User: Which surface of the target, a Bet v I/Major latex protein domain-containing protein from rosids, does this minibinder cover?

Target: MAQLKKLQAQTEIKSSADKFYEILRSKAYLIPKICPNYVKDIRVLQGDWDTVGSLRVWTYVAGNSETVKETMEAIDEKSRRITFNMLEGEIMNYYKSYKLSMEVASMGKGSLVKWTVEYEKQNEEISPPHKYLEFLVNFSKSIDAYLLTNKAEHQFDE

Starting binder: MSLIERLREHPRIRIYNSPDGYGIIAGGYLFPIIPASTDAEEARAAAGEEDVVIVVVEDEDLEEYLESVEAELQ

This is the structural model for those sequences.
């Protein structure tokens, strides 16, 4: 029987936890503008950008360009945690299940972003999701850079 | 030669000791790797760098994970 595995990537960012959380929590439509090299498009198929159970399709770059359909499965506002469940896409060629949780908290003058991946490999020969962890880190740093630049110059709409 | 000894000899990997075990730093493209039993705050401090990224791996999965890292360095 395949075993459920767990990895966590922790990355430091300089922007506030609330602002980082807000992008993923309710403003993911901004992401293709924020990091066009890593995320080409996100579409909502069901629900809205901010609802639990919403269904979204991402076109993104993790080594190669890929697509994934995911659902925002759970939100814990107090801990700034969001859980996404991957349903379809190239990533599912490697993994039978792939659940991703993001949590961000203040740390020092900035924040710490924790990405927890719970996954099951399709078979014993599949590697841990190294390229997808790299994507998450680059993705997080791009959001951070965007937030730091826009903090002083202008606010997107009110 | 053990896996840890092989990794220690790779020019892009540094291994440091911590009170609860050891931390592994894979320089360049992979992130420092620690077992879940290691104190992440202490590991970040020992790394001595700002903007550090670390990967936490369950203790029972560490050897398999490190083997995959070794494979990626090929």
């Amino acid at each position: 029987m395949a075993q459920l595995k767990k990895l966590q990537a922790q990355t430091e960012i300089k922007s506030s936890a609330d602002k980082f959380y807000e992008i993923l929590r309710s403003k993911a439509y901004l992401i293709p503008k924020i990091c066009p090299n890593y995320v080409k498009d996100i579409r909502v198929l069901q629900g809205d950008w901010d609802t639990v159970g919403s269904l979204r399709v991402w076109t993104y770059v993790a080594g190669n360009s890929e697509t994934v359909k995911e659902t925002m499965e759970a939100i814990d506002e107090k801990s700034r945690r969001i859980t996404f469940n991957m349903l379809e896409g190239e990533i599912m060629n490697y993994y039978k299940s792939y659940k991703l949780s993001m949590e961000v908290a203040s740390m020092g003058k900035g924040s710490l972003v924790k990405w927890t991946v719970e996954y099951e490999k399709q078979n014993e020969e599949i590697s841990p999701p190294h390229k997808y962890l790299e994507f998450l880190v680059n993705f997080s740093k791009s959001i951070d850079a965007y937030l730091l630049t826009n903090k002083a110059e202008h606010q997107f709409d009110e | 030669m053990s896996l840890i000894e092989r990794l220690r000899e790779h020019p892009r990997i540094r291994i440091y000791n911590s009170p609860d075990g050891y931390g592994i730093i894979a320089g360049g493209y992979l992130f420092p790797i620690i077992p879940a039993s290691t104190d992440a705050e202490e590991a970040r401090a020992a790394a001595g760098e700002e903007d550090v990224v670390i990967v936490v791996v369950e203790d029972e999965d560490l050897e398999e994970y490190l083997e995959s890292v070794e494979a990626e360095l090929q």

Reply: It covers an exposed strand edge, from target Lys5 to Glu12, and the neighbouring helix bearing His130, Glu134 and Val137. The binder's fourth strand pairs with that edge, its third helix lies against target Lys5, Leu7, Pro128 and His130, and its Arg44 forms a salt bridge with target Glu12. All structures and outcomes here come from a prediction model and its scoring of the interface, without experimental confirmation.

User: What does Val56Asp do in the binder's fourth strand?

Reply: This candidate is far inferior by the score. Val56 makes a backbone hydrogen bond with target Gln8, whereas the aspartate version cannot be placed reliably on the target. Aspartate is charged and a poor strand former, so it may undermine the pairing.

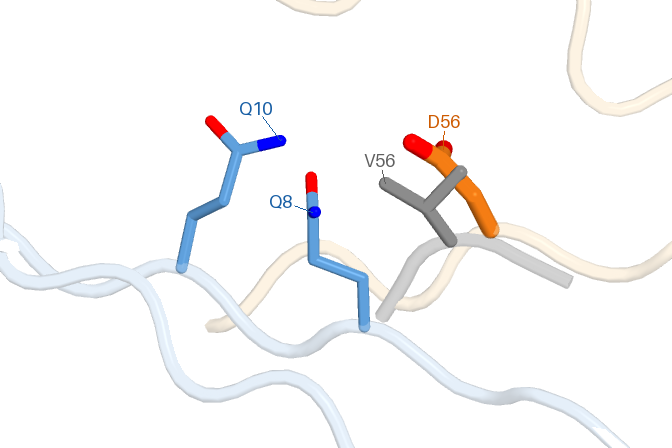
Val56Asp near target Gln8 and Gln10, with the old side chain gray, the new one orange and target residues blue. Throughout, dashed lines are the polar contacts of just the one model drawn; the discussion ignores those that don't recur across predictions.

User: What about Asp51Phe together with Ile54Glu?

Reply: The pair is expected to hurt greatly. In the starting binder, loop residue Asp51 has a backbone hydrogen bond to target Glu12, while Ile54 pairs with and rests against target Gln10. The candidate has no dependable docked position. Putting a charge in the pairing strand may be costly, but the two effects cannot be separated.

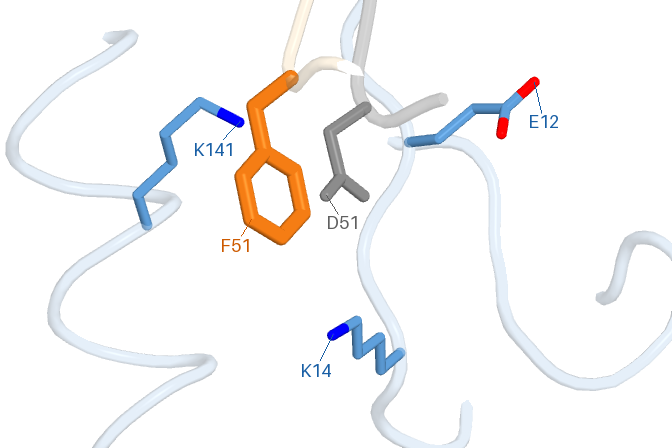
Asp51Phe with target Glu12, Lys14 and Lys141.

User: And Asp51Ser alone?

Reply: It is inferior by the score, so the starting design remains the current lead. Serine removes a negative charge close to target Glu12, which might seem helpful, but the backbone hydrogen bond goes too, leaving no lasting contact. Aspartate may hold this loop in a useful shape.

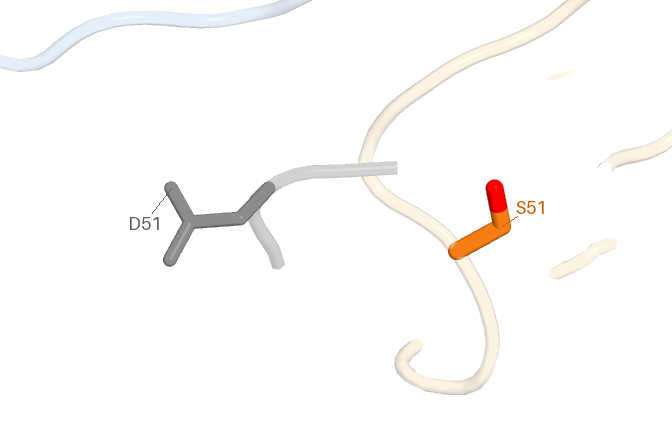
Asp51Ser, with the old binder laid onto the new pose.

User: How does Val56Ala with Glu64Leu fare?

Reply: By the score it is far inferior. Binder Val56 pairs with target Gln8, and Glu64, in the third helix, forms salt bridges with target Lys5 and Lys121. With both replaced, the binder's placement becomes uncertain. Leucine cannot answer those positive charges, a plausible cause, though this candidate does not isolate it.

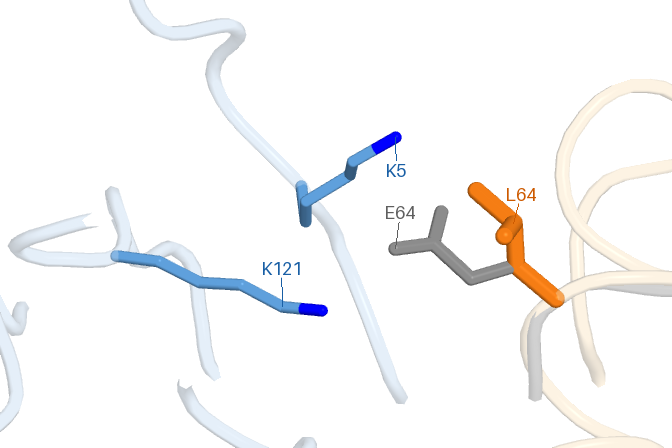
Glu64Leu laid onto the earlier design's pose, with target Lys5 and Lys121.

User: What happens with Ile13Phe and Ala26Ser?

Reply: Together they are expected to help, and this becomes the current lead. Binder position 13, in the first strand, has no stable target contact with either residue. In the second strand, Ser26 adds a hydroxyl that hydrogen bonds to target Glu134. Binder Tyr29 also settles against target Lys141, while Phe31 loses its packing on target Glu134 and Asp51 no longer sits close to the like charge of target Glu12. Neither substitution can be credited alone.

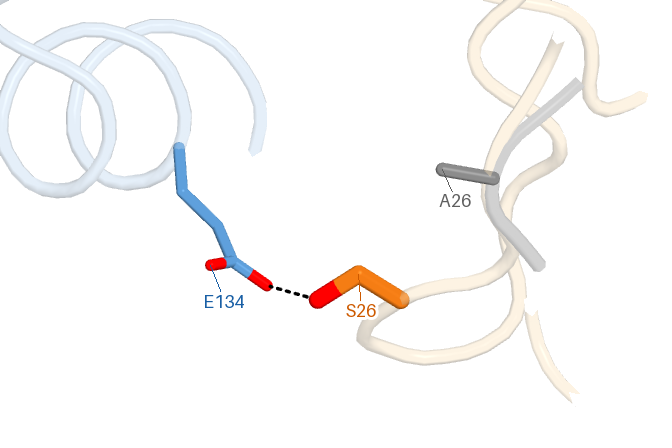
Ala26Ser beside target Glu134, with the old binder laid onto the new pose.

User: What about Glu5Asp in the binder's first helix?

Reply: It is superior by the score and is carried forward. The side chain shortens and keeps its charge. Neither version engages the target consistently, so the contacts do not explain the gain.

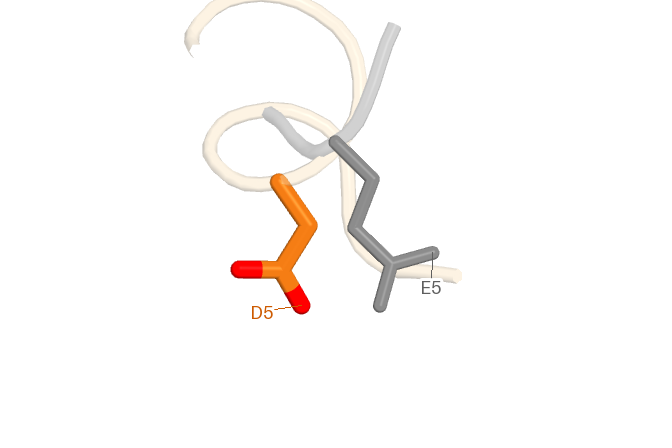
Glu5Asp in the binder.

User: How does Val52His turn out?

Reply: It is expected to hurt. Valine at this fourth-strand position only grazes target Gln10 and Thr11, and histidine merely extends that faint contact to Glu12. Giving up a branched, strand-favoring residue for so little may account for the loss.

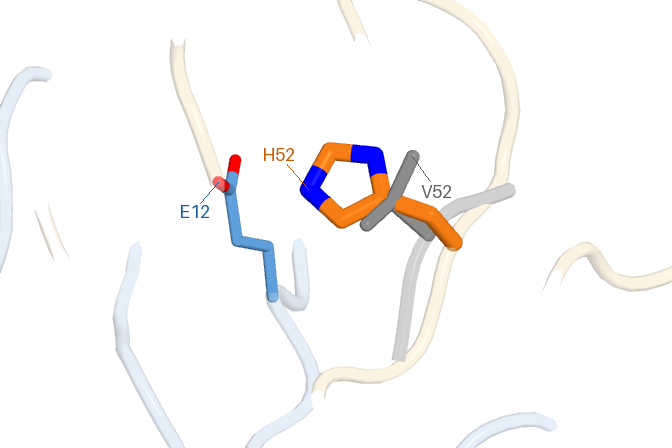
Val52His near target Glu12.

User: And Phe31Tyr combined with Val56Thr?

Reply: The combination is inferior by the score. In the current lead, third-strand Phe31 again lies against target Glu134, and tyrosine reaches Val137 as well. Binder Thr56 keeps the backbone bond to target Gln8 but loses the packing that valine now makes there. Both substitutions add hydroxyls that may be costly to bury, and either could be responsible.

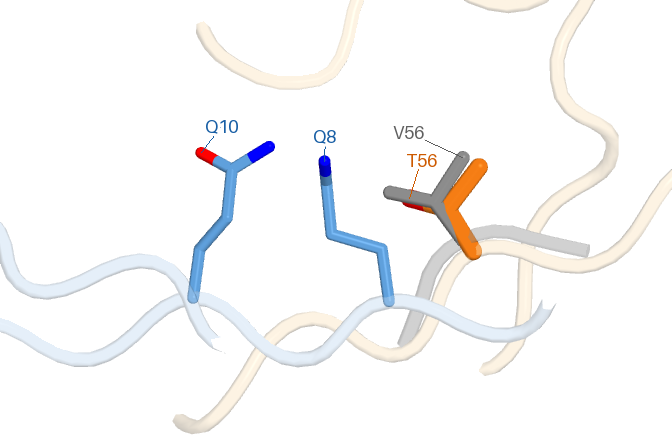
Val56Thr with target Gln8 and Gln10.

User: What does Ile24Thr do in the second strand?

Reply: It is expected to hurt badly. Neither residue holds a contact with the target, yet binder Val56 loses its packing against target Gln8. The smaller, more polar threonine may weaken the binder's core and so disturb the interface indirectly.

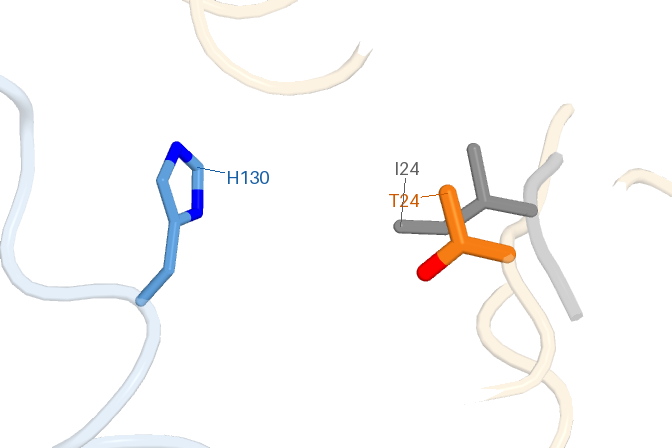
Ile24Thr with target His130.

User: What about Ala40Val in the second helix?

Reply: The score rates it inferior to the current lead. Both residues only brush target Gln10, and binder Val56 stops packing against target Gln8. Valine's extra bulk may fit poorly here while adding no useful contact.

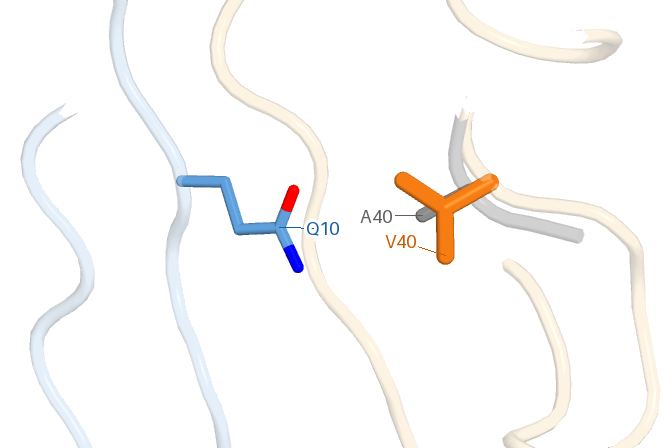
Ala40Val near target Gln10.

User: How does Pro32Leu fare in the third strand?

Reply: This candidate is superior by the score and becomes the current lead. Neither residue has a persistent target contact, but binder Tyr29 gains a hydrogen bond to target Asn138 and Ile54 gains packing against target Gln10, while Val53 loses its packing against target Thr11. Proline lacks a backbone amide hydrogen, so leucine may allow a more regular sheet that presents these residues better.

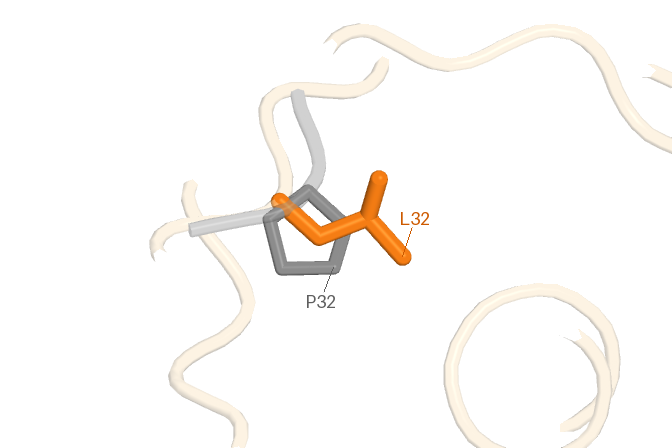
Pro32Leu in the binder.

User: What comes of Ser26Gln with Tyr65Phe?

Reply: They are expected to help, and both join the current lead. Binder Gln26 only skims target Glu134, giving up serine's hydrogen bond. In the third helix, Phe65 loses tyrosine's hydrogen bond to target His130 but keeps its ring against Leu7, Pro128 and His130. That largely nonpolar patch may prefer a plain ring, though the credit cannot be divided. The design improves despite losing both bonds.

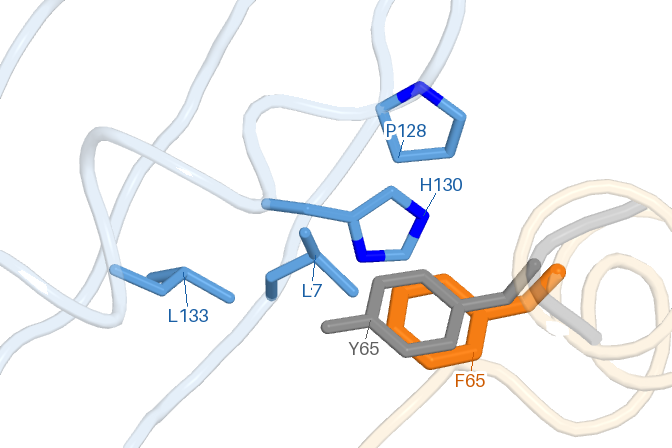
Tyr65Phe among target Leu7, Pro128, His130 and Leu133.

User: And Tyr29Arg?

Reply: It is about level by the score and is not adopted. Arginine preserves this third-strand position's packing on target Val137 and hydrogen bond to Asn138, but loses the contact with Lys141. Meanwhile binder Gln26 gains a hydrogen bond to target Glu134, so the changes may offset each other.

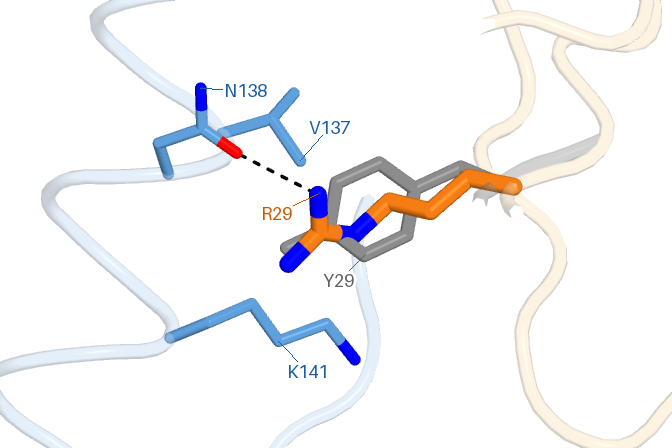
Tyr29Arg with target Val137, Asn138 and Lys141.

User: What does Ala40Leu do?

Reply: It is expected to hurt. Leucine, like alanine, hardly reaches target Gln10. Binder Arg44 loses its packing against target Glu12 and Leu112, Ile54 loses its packing against target Gln10, and Glu64 comes near the like charge of target Glu124. Since leucine suits helices well, size is the likelier problem it shares with valine.

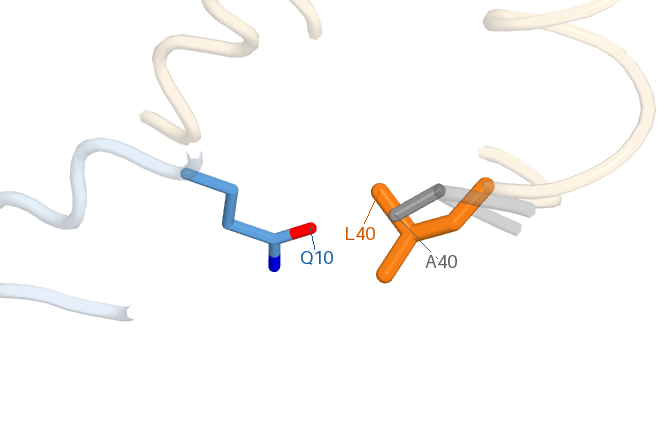
Ala40Leu near target Gln10.

User: What about Val56Ala by itself?

Reply: The score is essentially unchanged, and the current lead keeps valine. Alanine retains the backbone bond with target Gln8 and gives up the side-chain packing, which therefore seems dispensable. This points to Glu64Leu as the likelier problem in the earlier pair, although the surrounding design has since changed.

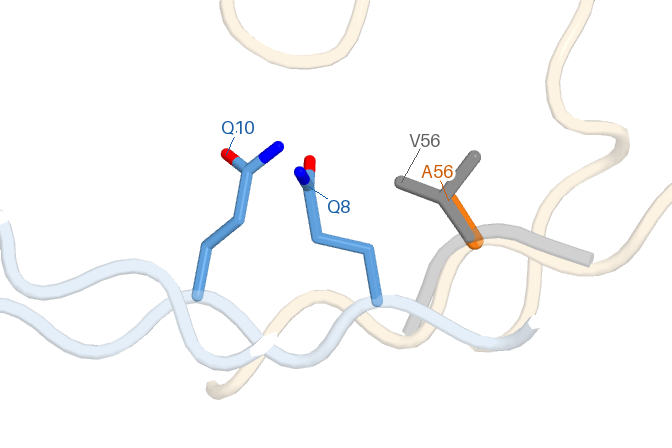
Val56Ala with target Gln8 and Gln10.

User: And Val56Trp?

Reply: That candidate is far inferior by the score. Tryptophan keeps the backbone bond and spreads across target Gln8 and Gln10. However, binder Arg44 loses its hydrogen bond to target Gln10 and its packing on Glu12, and binder Ile54 no longer rests against Gln10. The large ring appears to win its contact by displacing its neighbours.

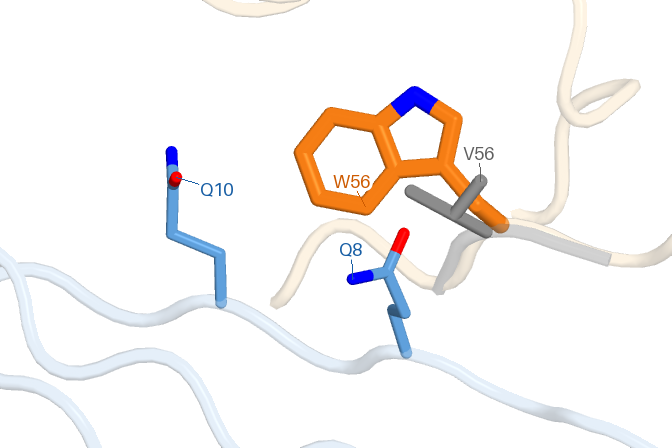
Val56Trp with target Gln8 and Gln10.

User: How does Ser68Gln fare in the third helix?

Reply: It is expected to hurt. Serine sits against target Pro128 and His130 and hydrogen bonds to the histidine. Glutamine keeps Pro128 but leaves His130 to bond with and lie against target Ser127. Binder Glu72 picks up a hydrogen bond to His130, apparently without compensating. The short side chain probably fits this spot better.

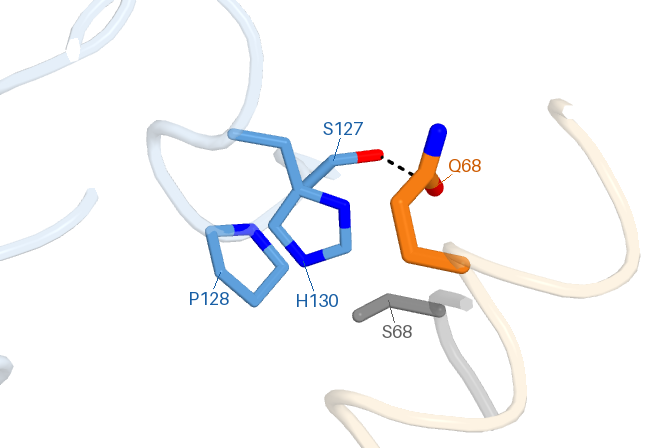
Ser68Gln with target Ser127, Pro128 and His130.

User: Which design is best overall?

Reply: It is the one reached with Ser26Gln and Tyr65Phe, far superior to the start by the score and with a confidently predicted interface. Relative to the start, it carries Glu5Asp, Ile13Phe, Ala26Gln, Pro32Leu and Tyr65Phe.

Final binder: MSLIDRLREHPRFRIYNSPDGYGIIQGGYLFLIIPASTDAEEARAAAGEEDVVIVVVEDEDLEEFLESVEAELQ

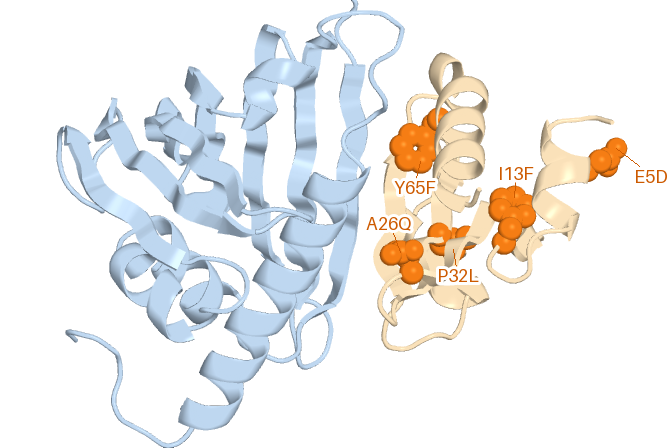
The final complex, with the target pale blue, the binder pale orange and side chains that differ from the start as orange spheres.

User: What does this target want from a binder?

Reply: The predictions favor a strand whose backbone pairs with target Gln8 and Gln10, through binder positions 56 and 54. Position 56 does best with a small nonpolar side chain, valine or alanine. Alongside, hydrophobic residues cover the target's nonpolar patches: binder Val57 and Phe65 meet target Leu7, and binder Tyr29, Phe31 and Val53 meet target Val137. Either tyrosine or arginine at binder position 29 supplies a hydrogen bond to target Asn138.

Complementary charges ring the modelled interface. Binder Arg44 pairs with target Glu12, Asp51 with target Lys141, Asp61 with target Lys5, and Glu64 with target Lys5 and Lys121. A short polar serine at binder position 68 suits target His130. Behind the interface, the predictions favor isoleucine over threonine at binder position 24 and leucine over proline at 32.

They disfavor aspartate or tryptophan at binder position 56, added bulk at 40, histidine at 52, glutamine at 68 and serine in place of Asp51. Removing the charge at 64 or adding one at 54 also looks risky, though that evidence comes only from paired substitutions.